Researcher: A lone arginine is the only positive charge in this binding site, among many leucines, serines and threonines. The target is a carrier domain-containing protein from Actinomycetes, possibly just one domain of it, and the binder is a nanobody.

Target sequence: MAALSQEEIRRRIGEYIEQQFLGESEVSELTDDTPLLEWSVLTSMNTSLLLSFIRTELGVVVPPTHITGRHFANLAAITDMVYSLAPQPAA

Starting nanobody: EVQLVESGGGVVQPGRSLRLSCAASGFTLSNDFMSWVRQAPGKGLEWIGDIFYDGSTVYNPSLKSLVTISRDDSTNTLYLQMNSLRAEDTAIYYCAKLDVSRGPIGMLWGKGTLVTVSS

In silico complex, binder last:
């Protein structure tokens, strides 16, 4: 899998959340800081779907130790976590 | 009430195989993200692998050749098959269900089942 930039990771995850999850929430606009857990945009079901998307489309496996409120609190936090786990080219 | 109950642990000799079970109640396990995790004596938690809602699996690379995760939808049971067991595989083995509504830890854990690998 080609290495993805942090900006591309953010774009893909944000687009997925907007397209798949925001129709059932009170959130009308997704920003990097939208509190996804506090506003129930991410539920156990939606987070499971998001984890599958991250694995299949971005090539990153999120281990259970990273499935935390801190890492999933908002789009910026998710992006940072996924980027840190993504394969990096060797120097 | 959501519950996970692991079973199948015990004392086994090195080189043998063992299948652990995780009986799920209160939810349909085929609609969920599930994991197996273990904790060796005096050590932190070690991720073993996950099974996604579509039945696909991923594994800790250090364990990939030794373990297989599967599930049986008719009995709502998750399995961990472990082969070529070694002394370092001695641990309490937990299954876990995704639950992001639970504080800073996004997983509901079972009670655990002890596997002791000794000659």
């Amino acid at each position: 899998m080609a290495a993805l930039s942090q900006e591309e990771i953010r774009r893909r995850i944000g687009e997925y959340i907007e397209q798949q999850f925001l129709g059932e929430s009170e959130v009308s606009e997704l920003t990097d800081d939208t509190p996804l857990l506090e506003w129930s945009v991410l539920t156990s079901m939606n987070t499971s779907l998001l984890l599958s998307f991250i694995r299949t489309e971005l090539g990153v496996v999120v281990p259970p130790t990273h499935i935390t409120g801190r890492h999933f609190a908002n789009l910026a936090a998710i992006t940072d976590m996924v980027y840190s786990l993504a394969p990096q080219p060797a120097a | 009430e959501v519950q996970l109950v692991e079973s199948g642990g015990g004392v086994v000799q090195p080189g043998r195989s063992l299948r652990l079970s995780c009986a799920a109640s209160g939810f349909t396990l085929s609609n969920d993200f599930m994991s197996w995790v273990r904790q060796a004596p005096g050590k932190g938690l070690e991720w073993i692998g996950d099974i996604f809602y579509d039945g696909s699996t991923v594994y800790n690379p250090s364990l990939k050749s030794l373990v297989t995760i599967s599930r049986d939808d008719s009995t709502n049971t998750l399995y961990l098959q472990m082969n070529s067991l070694r002394a370092e595989d001695t641990a309490i083995y937990y299954c876990a269900k995704l639950d992001v509504s639970r504080g800073p830890i996004g997983m509901l854990w079972g009670k655990g089942t002890l596997v002791t690998v000794s000659s």

How do they fit together?

Modeller: All structures and binding outcomes here are computed, and none is measured. Numbering runs sequentially along each chain, without an antibody scheme. The nanobody's CDR2 meets that arginine, target R55, while CDR1 and CDR3 lie along the same helix and the nearby loops. Framework residues cover target V61 and P64.

Researcher: What does V58I do in CDR2?

Modeller: Predicted affinity is about the same, so the starting design remains the baseline. Binder V58 rests against target R55 and V61. Isoleucine adds one carbon, but the model cannot place this candidate reliably, so its contacts are unknown.

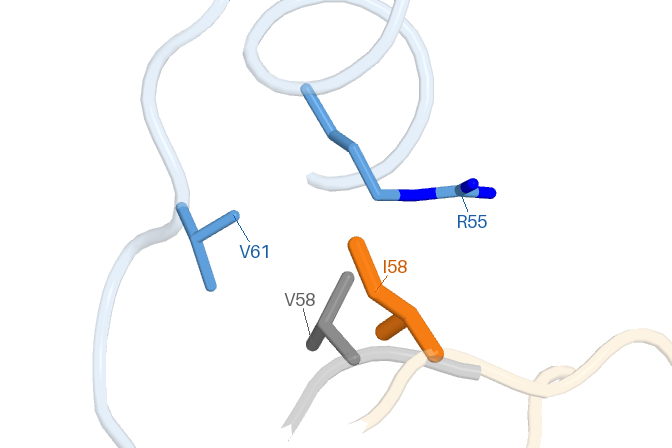
V58I beside target R55 and V61, with the old side chain gray, the new one orange and target residues blue. Each close-up shows one of several predicted models, with close polar atoms joined by dashes; the text goes by what most predictions agree on, which may be fewer bonds.

Researcher: And L98K in CDR3?

Modeller: Predicted affinity decreases, and leucine stays. It lies across target S44, T47 and S48. No dependable structure emerges for lysine, though burying a charge against this uncharged stretch of helix is plausibly costly.

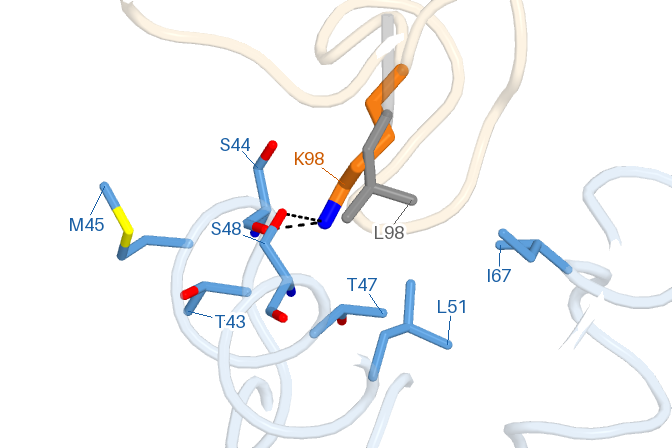
L98K with target T43, S44, M45, T47, S48, L51 and I67.

Researcher: What about D99S next door?

Modeller: By the model, it is about as likely to bind, and the baseline stands. Either side chain only grazes target S44. A backbone hydrogen bond appears between binder G103 and target L37, without evident benefit.

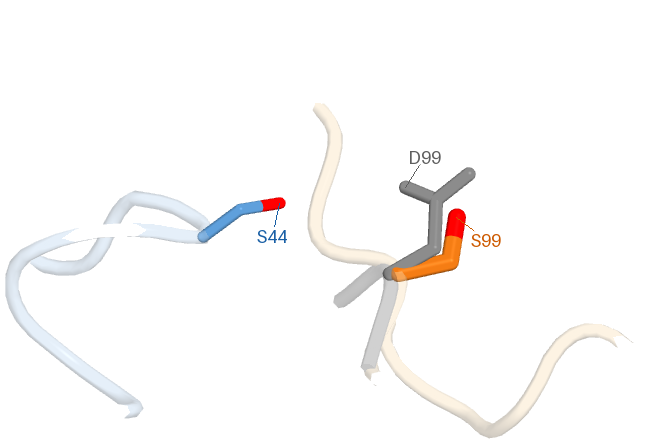
D99S near target S44.

Researcher: How does Y53N fare in CDR2?

Modeller: This candidate is less likely to bind, by the model, and is dropped. The tyrosine leans on target L49 and S52. A small polar amide may be a poor partner for that leucine, but the new pose is uncertain.

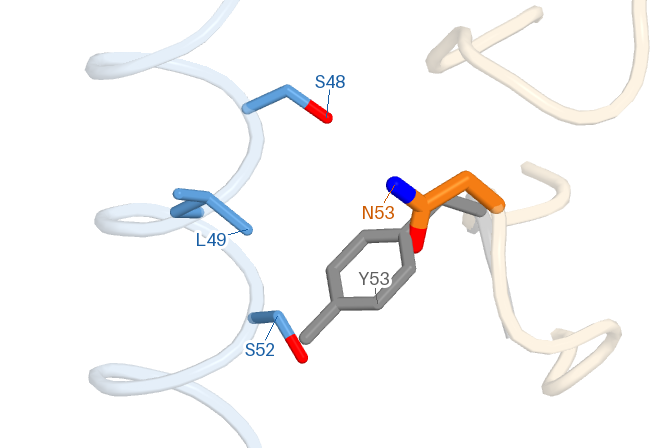
Y53N laid onto the earlier design's pose, with target S48, L49 and S52.

Researcher: And Y53P at the same position?

Modeller: Predicted affinity holds roughly level, so the baseline keeps tyrosine. Proline trades target L49 and S52 for S48. Binder F33 also gains packing and a backbone hydrogen bond with target S48, and binder L98 reaches target I67. These contacts may offset the loss of the aromatic ring.

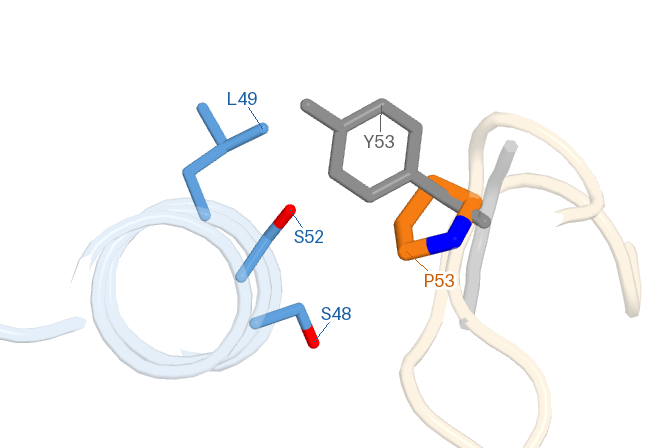
Y53P with target S48, L49 and S52.

Researcher: What happens with S56R, also in CDR2?

Modeller: It decreases predicted affinity, so serine is retained. Binder S56 hydrogen-bonds to target R55. The candidate's geometry is unresolved, but replacing that partner with a long, positive side chain could set two arginines repelling each other.

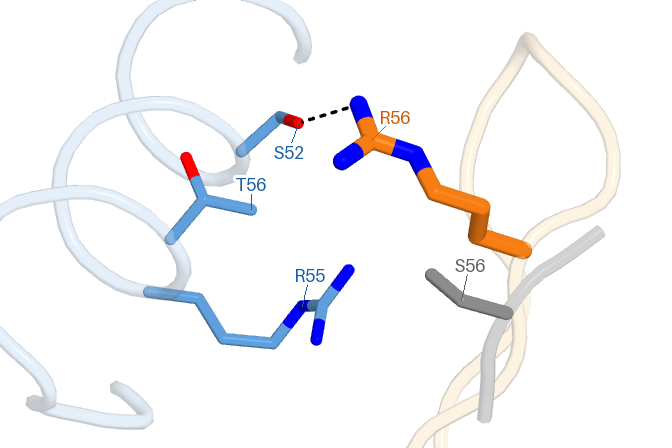
S56R with target S52, R55 and T56.

Researcher: What about D54L in that loop?

Modeller: Binding becomes less likely, by the model, and aspartate stays. It has only marginal contact with target R55, yet opposite charges attract across a gap. Leucine may forfeit that attraction, although there is no trustworthy pose to check.

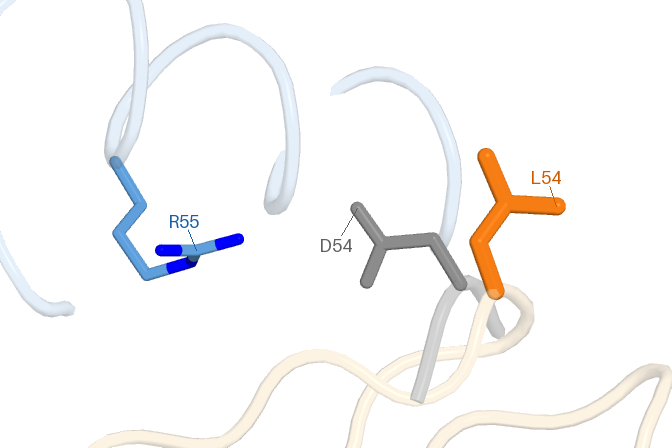
D54L near target R55.

Researcher: What does P104E do in CDR3?

Modeller: Predicted affinity increases greatly, and this becomes the baseline. Proline's backbone hydrogen bond to target G69 is lost, and glutamate merely brushes target L37. The gains lie elsewhere: binder L98 meets target I67, binder V100 meets target L42, and binder G103 bonds backbone to backbone with target L37. Removing proline's constraint may let the loop settle better. Some of those contacts also appear in neutral candidates, so they are an incomplete explanation.

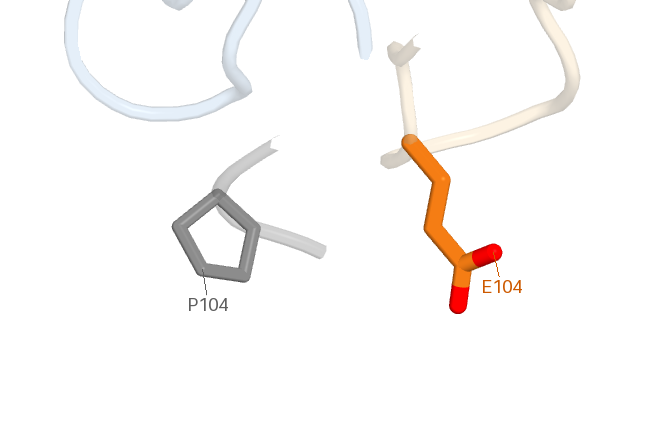
P104E, with the old binder laid onto the new pose.

Researcher: How about F33L/Y53P/M107I, with a mutation in each CDR?

Modeller: Together they leave predicted affinity about unchanged, and none is carried forward. Binder L33 keeps the backbone hydrogen bond to target S48 and the packing against S48 and L51, but loses I67. Proline again exchanges target L49 and S52 for S48, while isoleucine covers target P64 and I67 as methionine does. The set seems to preserve enough nonpolar contact, though individual effects cannot be separated.

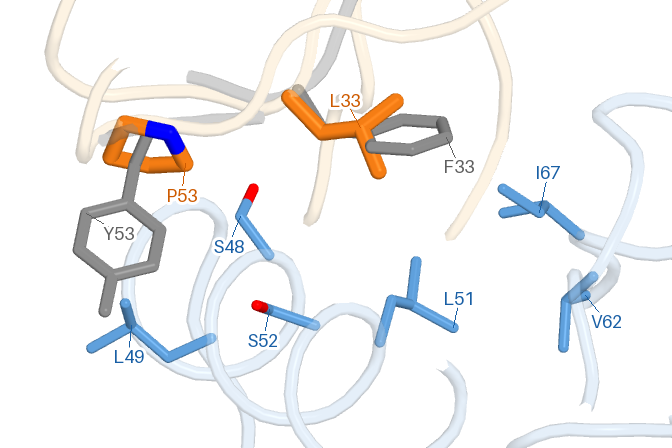
F33L and Y53P with target S48, L49, L51, S52, V62 and I67.

Researcher: What about E104S in CDR3?

Modeller: The model finds it about equally likely to bind, so glutamate remains. Both residues only skim target L37. This suggests that the gain from P104E owes more to losing proline than to adding a negative charge.

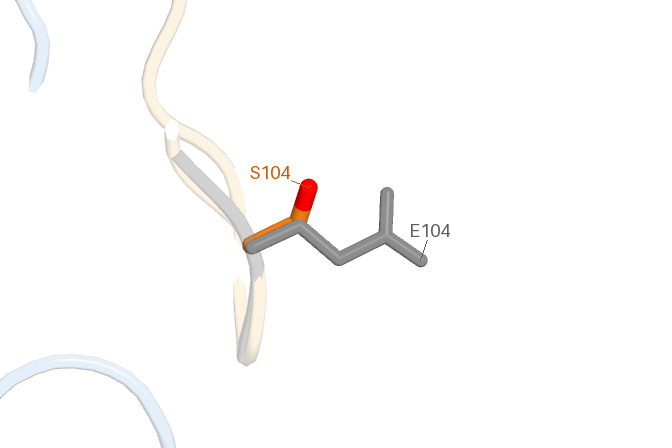
E104S, with no target residue close enough to draw.

Researcher: And S101T in the same loop?

Modeller: Predicted affinity hardly moves, and serine stays. Serine and threonine both sit at the fringe of target L37, so the extra methyl group probably has little to press against.

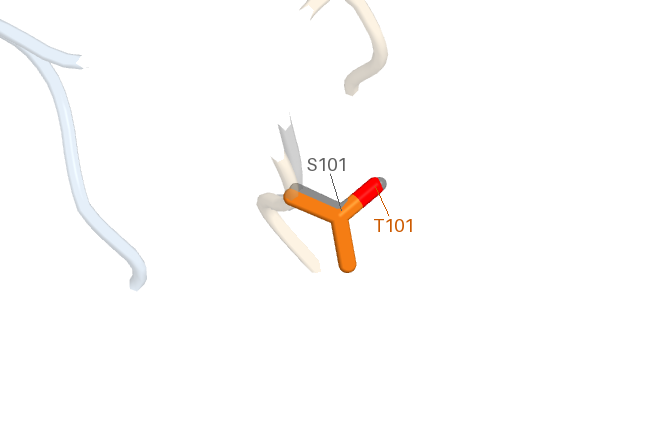
S101T, with no target residue within drawing range.

Researcher: How does I105W fare, further along CDR3?

Modeller: Predicted affinity decreases sharply, and the mutation is discarded. Isoleucine nestles among target L37, I67, T68 and F72, a largely hydrophobic patch. Tryptophan is hydrophobic too, but its rigid double ring may be too large to fit. The model settles on no reliable arrangement for it.

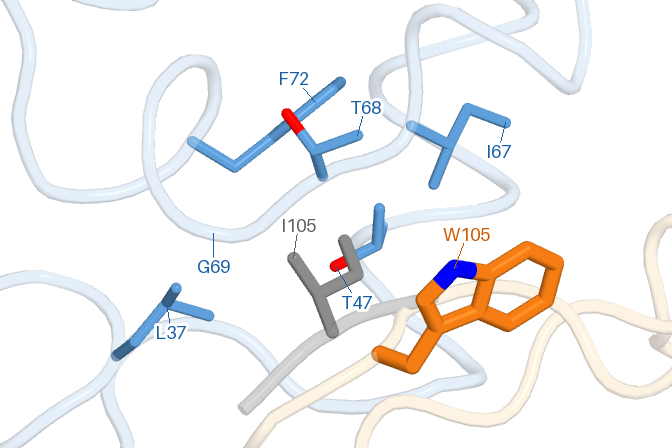
I105W laid onto the earlier design's pose, with target L37, T47, I67, T68, G69 and F72.

Researcher: What does V100R do in CDR3?

Modeller: The candidate is less likely to bind, by the model, so valine is kept. Valine contacts target L42, T43 and S44, with a backbone hydrogen bond to S44. Arginine instead hydrogen-bonds to the backbone of target L37 and L42 and lies against L37, T43 and S44. Binder I105 gains target T47, but binder L98 loses target S48, and binder G103 loses its bond to target L37. The new bonds apparently fail to repay disturbing the loop and confining a charge.

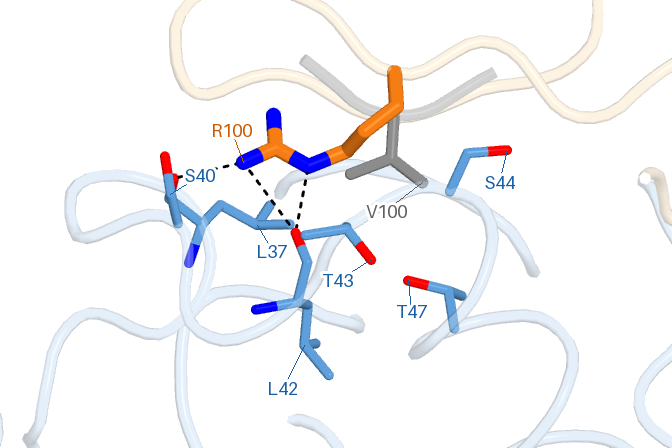
V100R with target L37, S40, L42, T43, S44 and T47.

Researcher: What about D32L in CDR1?

Modeller: It increases predicted affinity and joins P104E in the baseline. Aspartate scarcely reaches target S48, whereas leucine sits against S44 and M45. Binder Y53 also gains target M45 and S48. A nonpolar side chain probably suits the methionine better than a carboxylate, which prefers to stay in water.

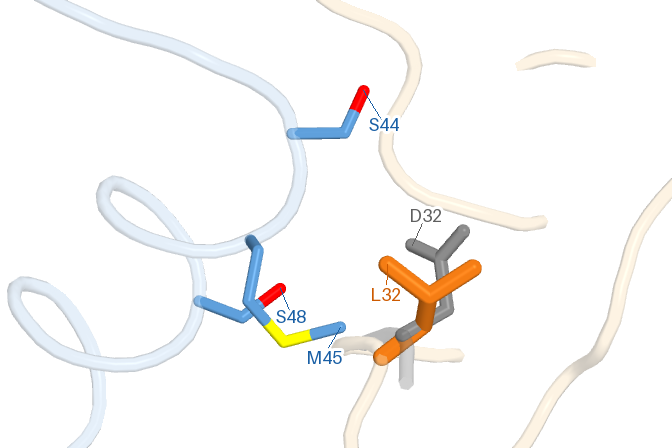
D32L with target S44, M45 and S48.

Researcher: And F52Y in CDR2?

Modeller: There is no appreciable change in predicted affinity, so the baseline holds. Both rings lie over target L51, S52 and R55. The ring seems to do the work, with the hydroxyl finding no new partner.

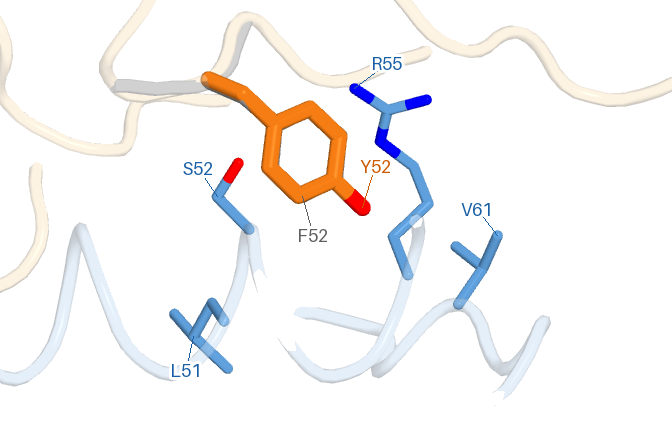
F52Y with target L51, S52, R55 and V61.

Researcher: What happens with D99T in CDR3?

Modeller: Predicted affinity decreases, and aspartate remains. Threonine likewise only grazes target S44, and binder V100 even gains target T47, so the contacts do not explain the result. Since serine is tolerated on an earlier baseline, threonine's branching may affect the loop's shape.

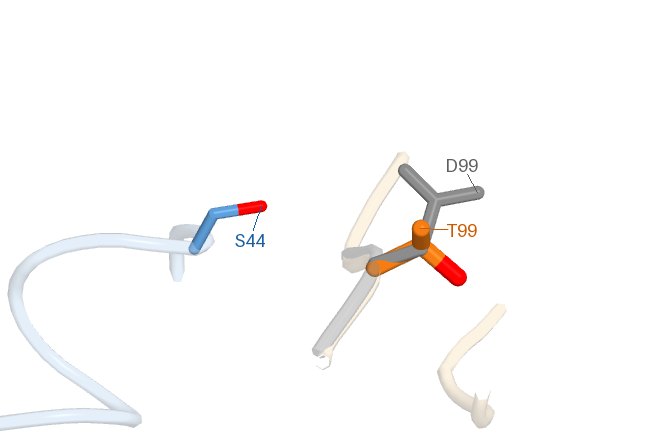
D99T near target S44.

Researcher: How does S56H fare in CDR2?

Modeller: Binding is about as likely as before, by the model, and serine stays. Histidine replaces the hydrogen bond to target R55 with packing, and binder D54 forms a salt bridge to that arginine. Meanwhile binder W47 loses target V61, and binder V58 loses target R55. The gains and losses appear to cancel.

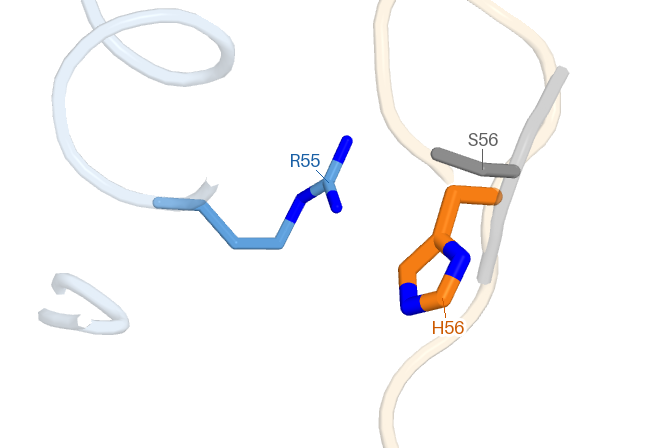
S56H beside target R55.

Researcher: What about N31Y/F52Y/Y53P, across CDR1 and CDR2?

Modeller: This candidate is more likely to bind, by the model, and all three mutations enter the baseline. Binder Y31 contacts target M45, as asparagine does, and binder Y52 retains target L51, S52 and R55. Proline keeps target S48 and L49, but both it and binder L32 give up target M45. The ring at binder position 31 might cover that methionine better, but the contacts show no clear gain, and no single mutation can take the credit.

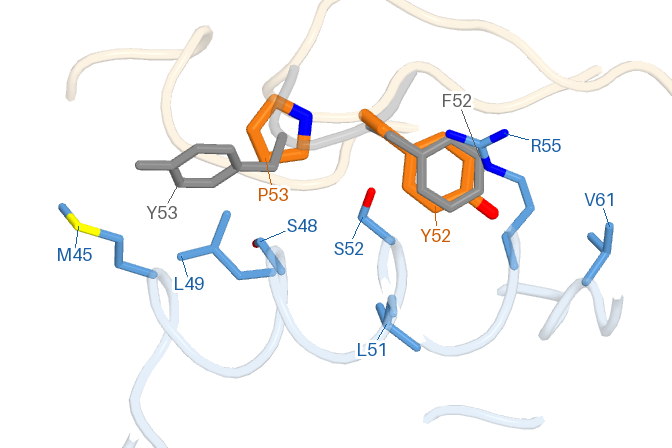
F52Y and Y53P with target M45, S48, L49, L51, S52, R55 and V61.

Researcher: And L98T in CDR3?

Modeller: With threonine, predicted affinity decreases, so leucine stays. Leucine spans target S44, T47, S48 and I67. Threonine replaces that packing with hydrogen bonds to target S48 and the backbone of S44. Binder S35 gains target P64 and binder M107 gains target I67, while binder V100 loses target L42. Taken with L98K, this suggests that the position needs nonpolar bulk despite the hydroxyls around it.

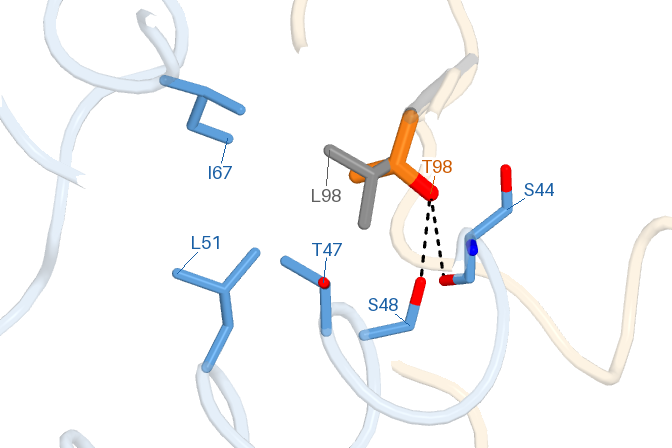
L98T with target S44, T47, S48, L51 and I67.

Researcher: Which candidate ranks highest overall?

Modeller: The one carrying N31Y/D32L/F52Y/Y53P/P104E. Its predicted affinity is far above that of the start, and its interface is modelled with confidence.

Its sequence: EVQLVESGGGVVQPGRSLRLSCAASGFTLSYLFMSWVRQAPGKGLEWIGDIYPDGSTVYNPSLKSLVTISRDDSTNTLYLQMNSLRAEDTAIYYCAKLDVSRGEIGMLWGKGTLVTVSS

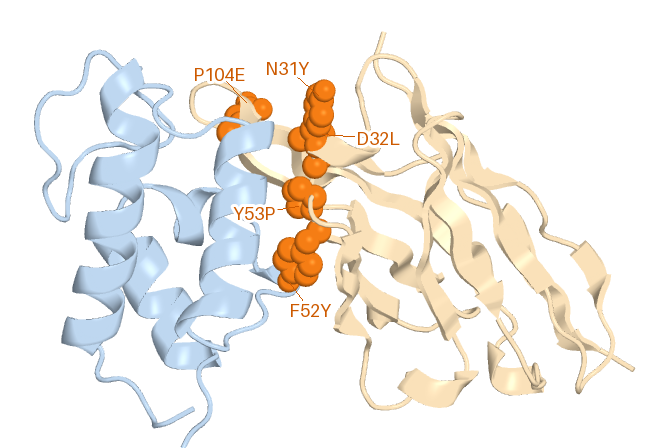
The whole final complex, with the target pale blue, the binder pale orange and side chains that differ from the start as orange spheres.

Researcher: What does this target want from a binder?

Modeller: The predictions favor medium-sized or small hydrophobic side chains in CDR3: binder L98 between the target helix and I67, binder V100 against target L42 through S44, and binder I105 in the patch around target L37 and F72. They also favor glutamate or serine over proline at binder position 104, with binder G103 bonded to the backbone of target L37.

Along the helix, they favor leucine over aspartate at binder position 32, near target S44 and M45. Binder F33 and either phenylalanine or tyrosine at 52 cover target L51, with tyrosine or proline alongside at 53. Binder Y31 has support only in combination. Around target R55, the preference is for aspartate at binder position 54 and serine or histidine at 56.

The binder changes to avoid, by these predictions, are arginine at 56 or 100, lysine or threonine at 98, asparagine at 53, leucine at 54, threonine at 99 and, above all, a ring as bulky as tryptophan at 105. At binder positions 98 and 100, the predictions favor close nonpolar packing over extra hydrogen bonds.